# Tuning a minibinder against glycine cleavage system H protein

The target is the glycine cleavage system H protein from a Nitrospirota bacterium: MAKINDCDIPEDLYYDGEHDVWVRFEESNTFVVGMTDIAQSLAGRFLYAHIKEAGKHVEAGKSIATVESSKWVGPVRTPVAGEIIAVNEKVEENPCLINKSPYNDGWIARLKIKDIAEAKNRLITGKAAVEVYKKKIEEQKIECKKIK

The starting design is an 82-residue minibinder: SFFRVEFEDPKLFKKLRKLVKELKKEYPGLVFDEDNEGNLSPEQEKVLEELLKKFKKKHPDIPIDEELRRDAFKLLAIYFDQ

The predicted pose of the binder on its target:
């Protein structure tokens, strides 16, 4: 796992290049979306989260959830189109899980897609992803922290 | 930037958000798309103007400038999504 200015950037995840979300591909053409350590650090402590219901289809780049902190509100977007098949109800009950554990307990939604190989081709991962975010972290002087 | 709306004044954000959530109850099927800020339908324009009018009535000491109008649109786009 790469770490730059205390920002964790898992090399086994996929990213859309905007540093807001991560994607974890699973078996059976499913994937999980969550918010990155960079995104939660910039937003601050989340006070509210609402995730769209299972069964909804969401187009690429569209919202799967709304999150709110004291000074920010915005969508969590899926970079890949899919049908929501599971939502993290613990995040709705305790939104600061996103801040405390962005890559594990703070996951947002699991989705299903027909063609996972095409989805992977549109995202960045591994060493290439780390280099993209290292540049952004340094240029914007981003510093990450987690809420204890 | 990750979020579309960042508020220097959290108090202003809370005031606008409350009004947006109330309006959503009045227009449950209406959708706003963030990409269409300059090309709103007549119903979307009506709702944006209604939001700003309600805000001005409740907070007459806060000016309605272009930045506030843009923030109001962004909140509508966030809460009036599918």
């Amino acid at each position: 796992m790469a770490k730059i200015n205390d920002c964790d950037i898992p090399e086994d995840l996929y990213y859309d290049g905007e540093h807001d979300v991560w994607v974890r591909f699973e078996e059976s053409n499913t994937f999980v979306v969550g918010m990155t350590d960079i995104a939660q650090s910039l937003a601050g402590r989340f006070l509210y989260a609402h995730i769209k219901e299972a069964g909804k289809h969401v187009e690429a780049g569209k919202s799967i959830a709304t999150v709110e902190s004291s000074k920010w509100v915005g969508p969590v977007r899926t970079p890949v189109a899919g049908e929501i098949i599971a939502v993290n109800e613990k995040v709705e009950e305790n939104p600061c899980l996103i801040n405390k554990s962005p890559y594990n307990d703070g996951w947002i939604a699991r989705l299903k897609i027909k063609d996972i190989a095409e989805a992977k081709n549109r995202l960045i991962t591994g060493k290439a992803a780390v280099e993209v975010y290292k540049k952004k972290i340094e240029e914007q002087k981003i510093e990450c922290k987690k809420i204890k | 930037s990750f979020f579309r709306v960042e508020f220097e004044d959290p108090k202003l954000f809370k005031k606008l958000r409350k009004l947006v959530k109330e309006l959503k109850k009045e227009y449950p099927g209406l959708v706003f798309d963030e990409d269409n800020e300059g090309n709103l339908s007549p119903e979307q324009e009506k709702v944006l103007e209604e939001l700003l009018k309600k805000f001005k009535k409740k907070h007459p000491d806060i000016p309605i400038d272009e930045e506030l109008r843009r923030d109001a649109f962004k909140l509508l786009a966030i809460y009036f999504d599918q």

The site centres on the target's Glu68 to Gly74, where a loop carrying Ser70, Lys71 and Trp72 joins two strands. Charged target residues, including Asp20, Lys52, Lys62 and Arg77, lie around it. The binder meets this surface with its first and third helices and several loops.

Every structure and outcome here comes from computer prediction, and none has been measured in an assay. Each mutant is compared with the working design, the best sequence up to that point.

## Phenylalanine 3 to leucine

With phenylalanine 3 to leucine, the binder is predicted to hold the target about as tightly. In the binder's N-terminal loop, Phe3 only grazes the target's Gly74, while leucine rests on Pro75. One small nonpolar contact seems as good as another, and Phe3 stays.

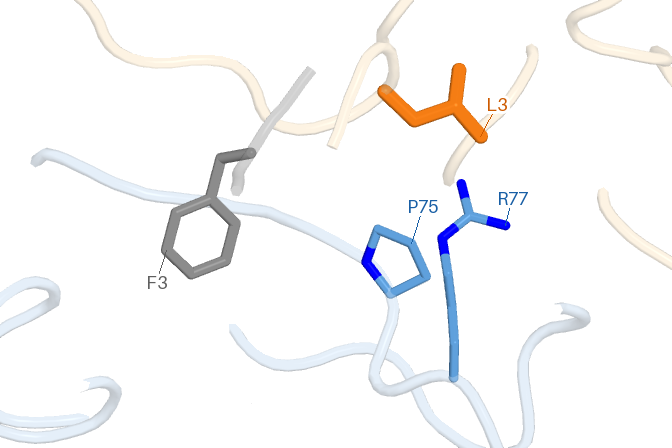
Phenylalanine 3 to leucine near the target's Pro75 and Arg77, with the old binder laid onto the new pose, the old side chain gray, the new one orange and target residues blue. The close-ups each come from a single predicted structure, whose polar contacts are dashed; the text goes by what most predictions agree on, which may be fewer bonds.

## Glutamate 6 to glutamine

With glutamate 6 to glutamine, the binder is expected to stay roughly level with the working design. Loop residue Glu6 lies against the target's Trp72, whereas glutamine finds no lasting partner. That contact appears dispensable, and the replacement is set aside.

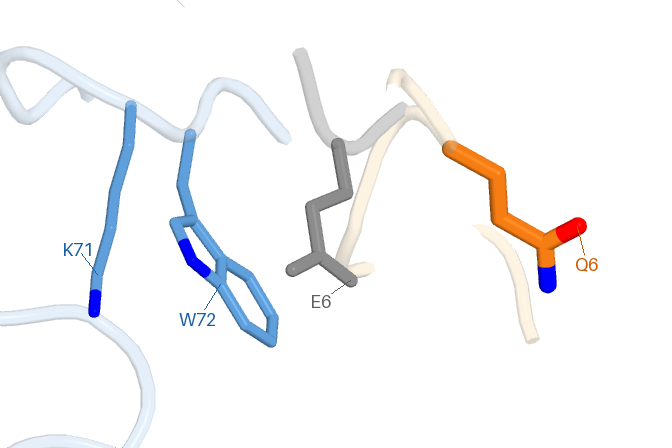
Glutamate 6 to glutamine beside the target's Lys71 and Trp72.

## Phenylalanine 2 to glycine

Changing phenylalanine 2 to glycine should leave predicted binding much the same. The loop loses its ring contact with the target's Asp20, but the binder's Ser1 makes a backbone hydrogen bond to that residue and its Phe13 reaches the target's Trp72. These may offset the loss. Phe2 stays.

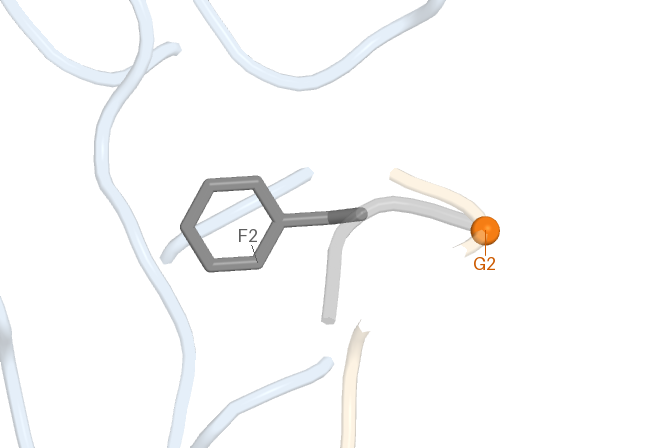
Phenylalanine 2 to glycine, with the old binder laid onto the new pose and no target residue close enough to draw.

## Arginine 4 to tyrosine

If arginine 4 becomes tyrosine, modelled recognition of the target hardly changes. Arg4, in the same loop, only brushes the target's Val73. Tyrosine sets its ring against the target's Trp72, but the binder's Glu6 lets go of that residue, so the exchange may be an even one. It is not kept.

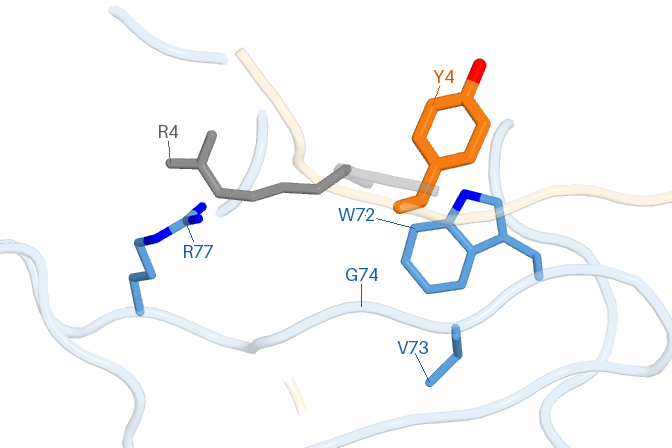
Arginine 4 to tyrosine by the target's Trp72, Val73, Gly74 and Arg77.

## Arginine 4 to histidine

Following arginine 4 to histidine, predicted binding is enhanced. Where arginine skims the target's Val73, histidine both leans on Trp72 and hydrogen bonds to it. The binder's Phe2 also picks up the target's His19. Since tyrosine brings no gain, histidine's smaller size or ring nitrogens probably matter, although the hydrogen bond comes and goes in later models. His4 joins the working design.

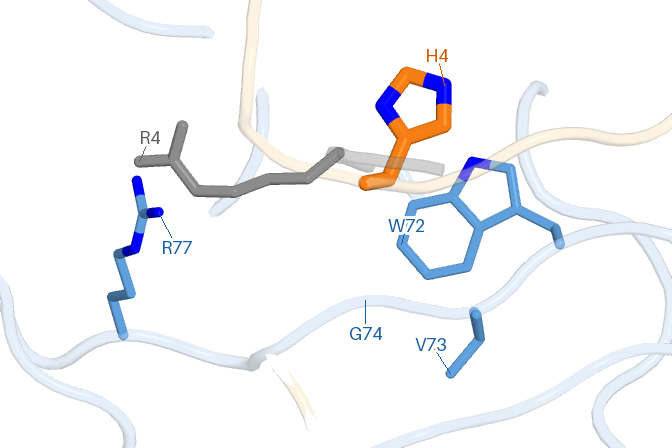
Arginine 4 to histidine by the target's Trp72, Val73, Gly74 and Arg77.

## Arginine 17 to leucine

With arginine 17 to leucine, the binder is predicted to grip the target more tightly. This first-helix position gives up a salt bridge to the target's Glu68 for the lightest of touches, while the binder's Tyr79 settles against the target's Thr66. The binder's Lys21 already pairs with Glu68, so arginine may be redundant, and a compact side chain may let the surfaces sit closer. Leu17 is carried forward.

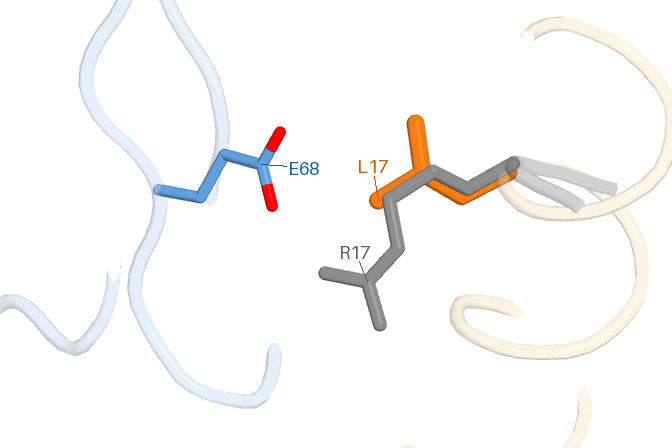
Arginine 17 to leucine next to the target's Glu68.

## Isoleucine 78 to tyrosine

With isoleucine 78 to tyrosine, the binder is expected to fall below the working design. From the third helix, Ile78 nestles against the target's Thr66, Val73 and Pro75. Tyrosine reaches Gly74 and swaps the Thr66 packing for a backbone hydrogen bond. However, the binder's Phe7 loses its backbone bond to the target's Lys71, and its Asp33 loses a salt bridge to Lys62. The ring may nudge the binder out of position, and Ile78 stays.

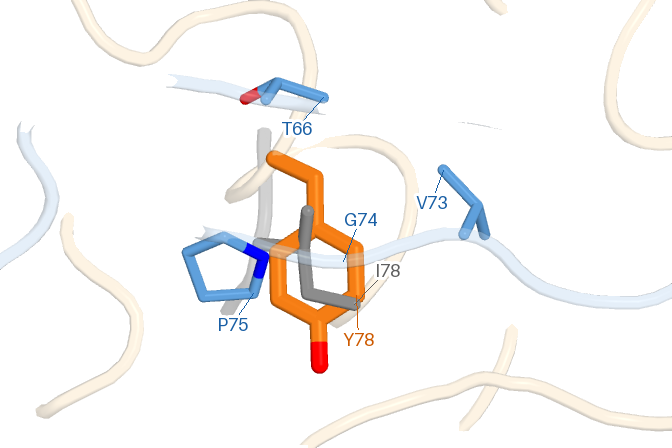
Isoleucine 78 to tyrosine among the target's Thr66, Val73, Gly74 and Pro75.

## Valine 5 to isoleucine

Changing valine 5 to isoleucine should weaken predicted binding. Both residues make a backbone-to-backbone hydrogen bond with the target's Val73, and isoleucine adds packing there. Yet the binder's Phe2 comes away from the target's His19 and Ala39, suggesting that the extra carbon displaces the N-terminal loop. Val5 is retained.

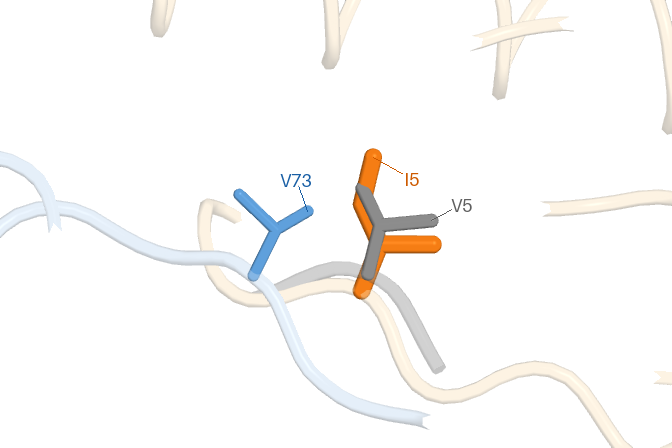
Valine 5 to isoleucine beside the target's Val73.

## Phenylalanine 13 to aspartate

If phenylalanine 13 becomes aspartate, modelled recognition deteriorates sharply. From the first helix, Phe13 covers the target's Ser70, Lys71, Trp72 and Val73. Short, charged aspartate holds none of them. The binder's Phe7 takes over part of the patch, apparently a poor substitute, while its Phe2 and Ile78 shed contacts. The mutant is dropped.

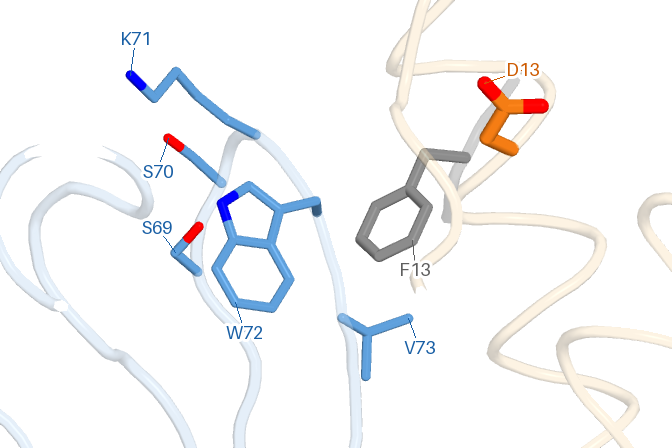
Phenylalanine 13 to aspartate facing the target's Ser69, Ser70, Lys71, Trp72 and Val73.

## Isoleucine 78 to leucine

Following isoleucine 78 to leucine, predicted binding is reduced. Leucine keeps isoleucine's target partners, adding Gly74 and a backbone hydrogen bond to Thr66. As with tyrosine, though, the binder's links to the target's Lys71 and Lys62 break, and here Glu6 also leaves the target's Trp72. Leucine and isoleucine are the same size, so shape seems to matter. Ile78 stays.

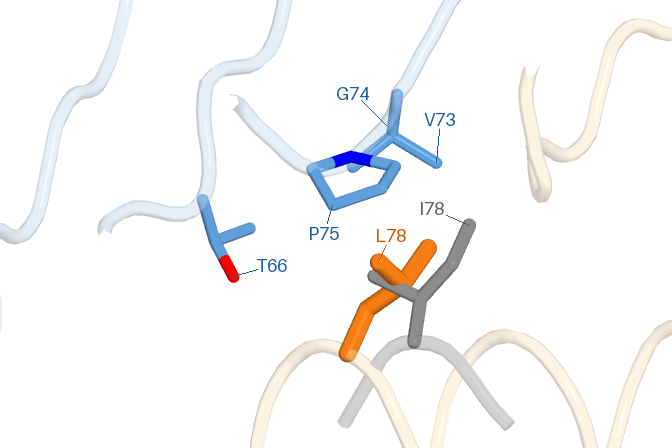
Isoleucine 78 to leucine among the target's Thr66, Val73, Gly74 and Pro75.

## Phenylalanine 13 to proline

With phenylalanine 13 to proline, the binder is predicted to bind far less tightly. Contact between this position and the target's Ser70 to Val73 vanishes, and the binder's Phe2, Phe3 and Glu6 each lose a partner. Proline can strain a helix, but the similar result with aspartate points to the missing ring as the shared cause. Phe13 remains.

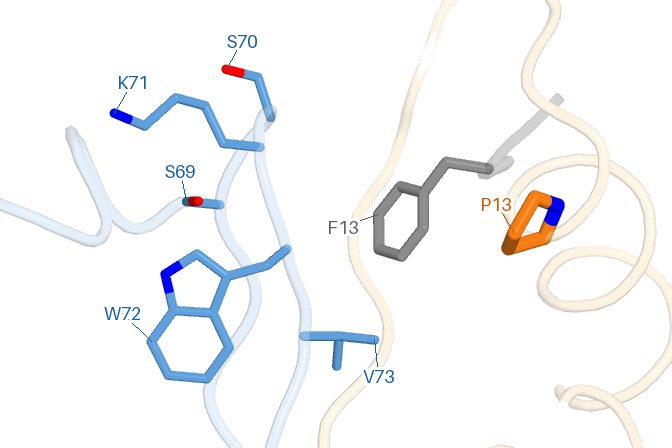
Phenylalanine 13 to proline facing the target's Ser69, Ser70, Lys71, Trp72 and Val73.

## Leucine 17 to phenylalanine

With leucine 17 to phenylalanine, the binder is expected to land far below the working design. The ring presses on the target's Glu68, which leucine only grazes. The binder's His4 regains its hydrogen bond to the target's Trp72, but its Phe2 leaves His19 and Ala39. With leucine ahead of both arginine and phenylalanine, bulk may be unwelcome here, though the contacts hardly explain so large a drop. Leu17 stays.

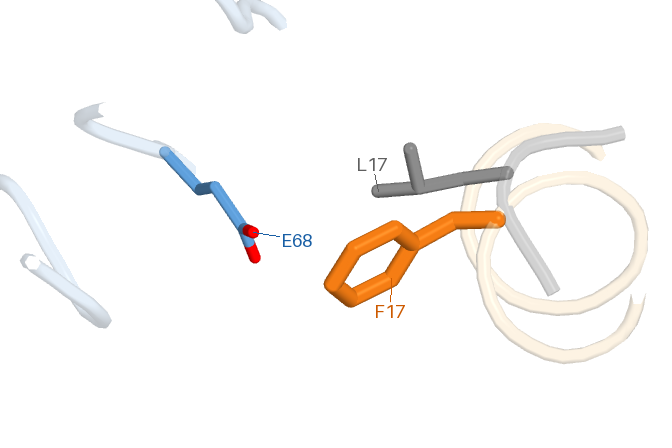
Leucine 17 to phenylalanine next to the target's Glu68.

## Glutamate 34 to tyrosine

Changing glutamate 34 to tyrosine should loosen predicted binding. This loop glutamate forms a salt bridge with the target's Arg77, whereas tyrosine lies against Arg77 and Pro75. The added packing apparently cannot repay the lost charge pairing, so Glu34 is kept.

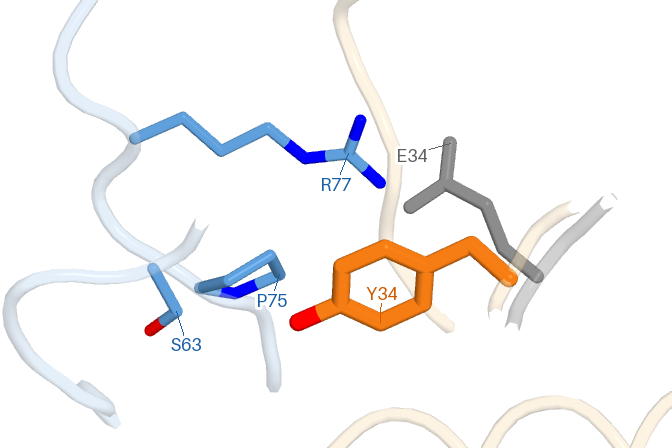
Glutamate 34 to tyrosine near the target's Ser63, Pro75 and Arg77.

## Lysine 21 to tyrosine

If lysine 21 becomes tyrosine, modelled recognition declines. The first helix's salt bridge to the target's Glu68 becomes a hydrogen bond from a neutral side chain. With Arg17 already gone, this probably leaves Glu68 without a positive partner, and the return of the binder's His4 hydrogen bond does not compensate. Lys21 stays.

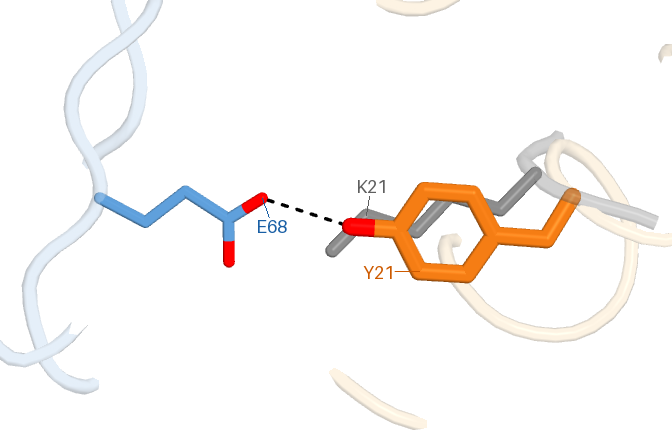
Lysine 21 to tyrosine next to the target's Glu68.

## Phenylalanine 2 to methionine

Following phenylalanine 2 to methionine, predicted binding is essentially unaltered. Phe2 now touches the target's His19, Asp20, Ala39 and Trp72, while methionine just reaches Asp20. Together with the glycine mutant, this suggests that the ring contributes little itself, and that its lost contacts in other mutants signal a shifted pose. Phe2 is left in place.

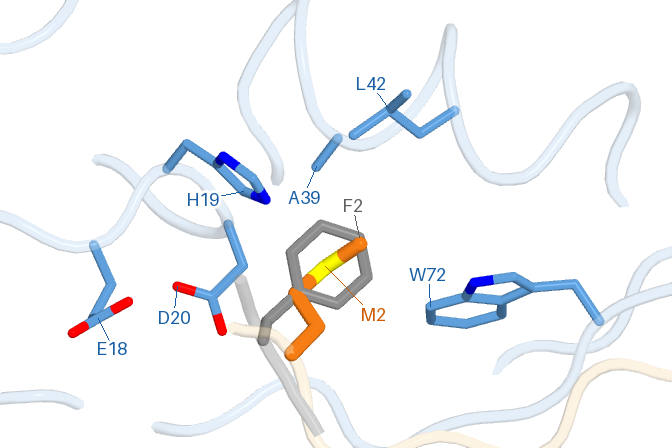
Phenylalanine 2 to methionine near the target's Glu18, His19, Asp20, Ala39, Leu42 and Trp72.

## Phenylalanine 7 to methionine

With phenylalanine 7 to methionine, the binder is predicted to bind much more tightly. Both residues make the same backbone-to-backbone hydrogen bond from the loop to the target's Lys71, so the direct contact does not explain the gain. Elsewhere, the binder's Pro10 meets the target's Ser70 and its Leu17 settles onto Glu68. Flexible methionine may let the first helix seat more snugly. Met7 is adopted.

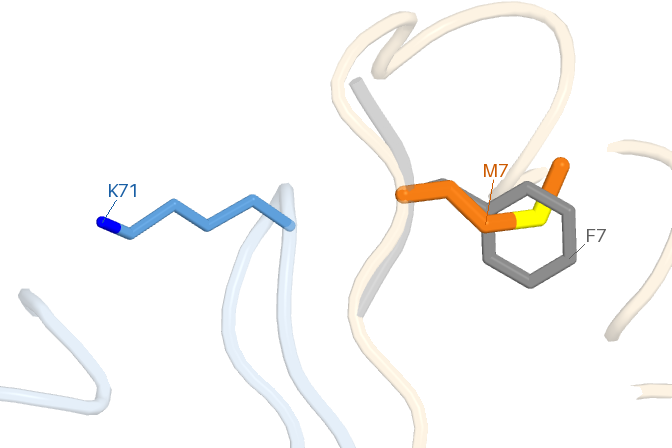
Phenylalanine 7 to methionine beside the target's Lys71.

## The final design

The best design overall combines arginine 4 to histidine, phenylalanine 7 to methionine and arginine 17 to leucine: SFFHVEMEDPKLFKKLLKLVKELKKEYPGLVFDEDNEGNLSPEQEKVLEELLKKFKKKHPDIPIDEELRRDAFKLLAIYFDQ

It is predicted to bind far better than the starting design, and its interface is modelled with confidence.

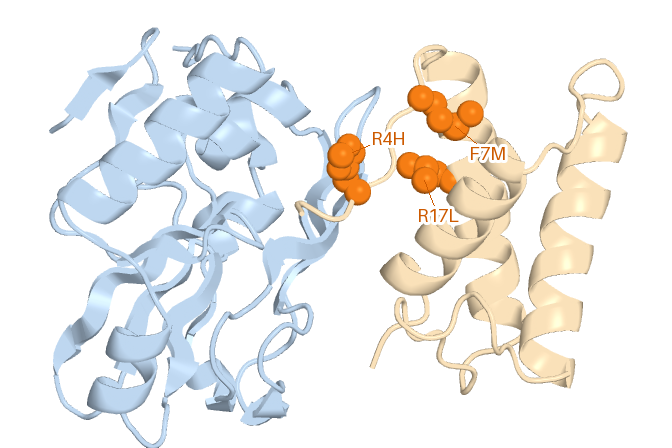
The final complex, with the target pale blue, the binder pale orange and the side chains that differ from the start as orange spheres.

## What this target wants

The predictions favor a binder that covers the target's Ser70 to Val73 with a large nonpolar side chain, here Phe13. Alongside it, binder positions 5 and 7 pair backbones with the target's Val73 and Lys71, faring best with small valine and flexible methionine respectively. Histidine at binder position 4 suits the target's Trp72, and the branched shape of Ile78 suits its Val73 and Pro75.

Around that core, the models prefer charge pairs: the binder's Lys21 with the target's Glu68, and its Glu34 with the target's Arg77. Near Glu68, binder position 17 does better with a compact leucine than with another positive charge. Binder positions 2, 3 and 6 tolerate the replacements tried.

The predictions argue against removing the ring at binder position 13, adding bulk at 5 or 17, reshaping 78, or trading the salt bridges at 21 and 34 for tyrosine. Extra contact at a single position is a poor guide, since several mutants gain it while losing their hold elsewhere.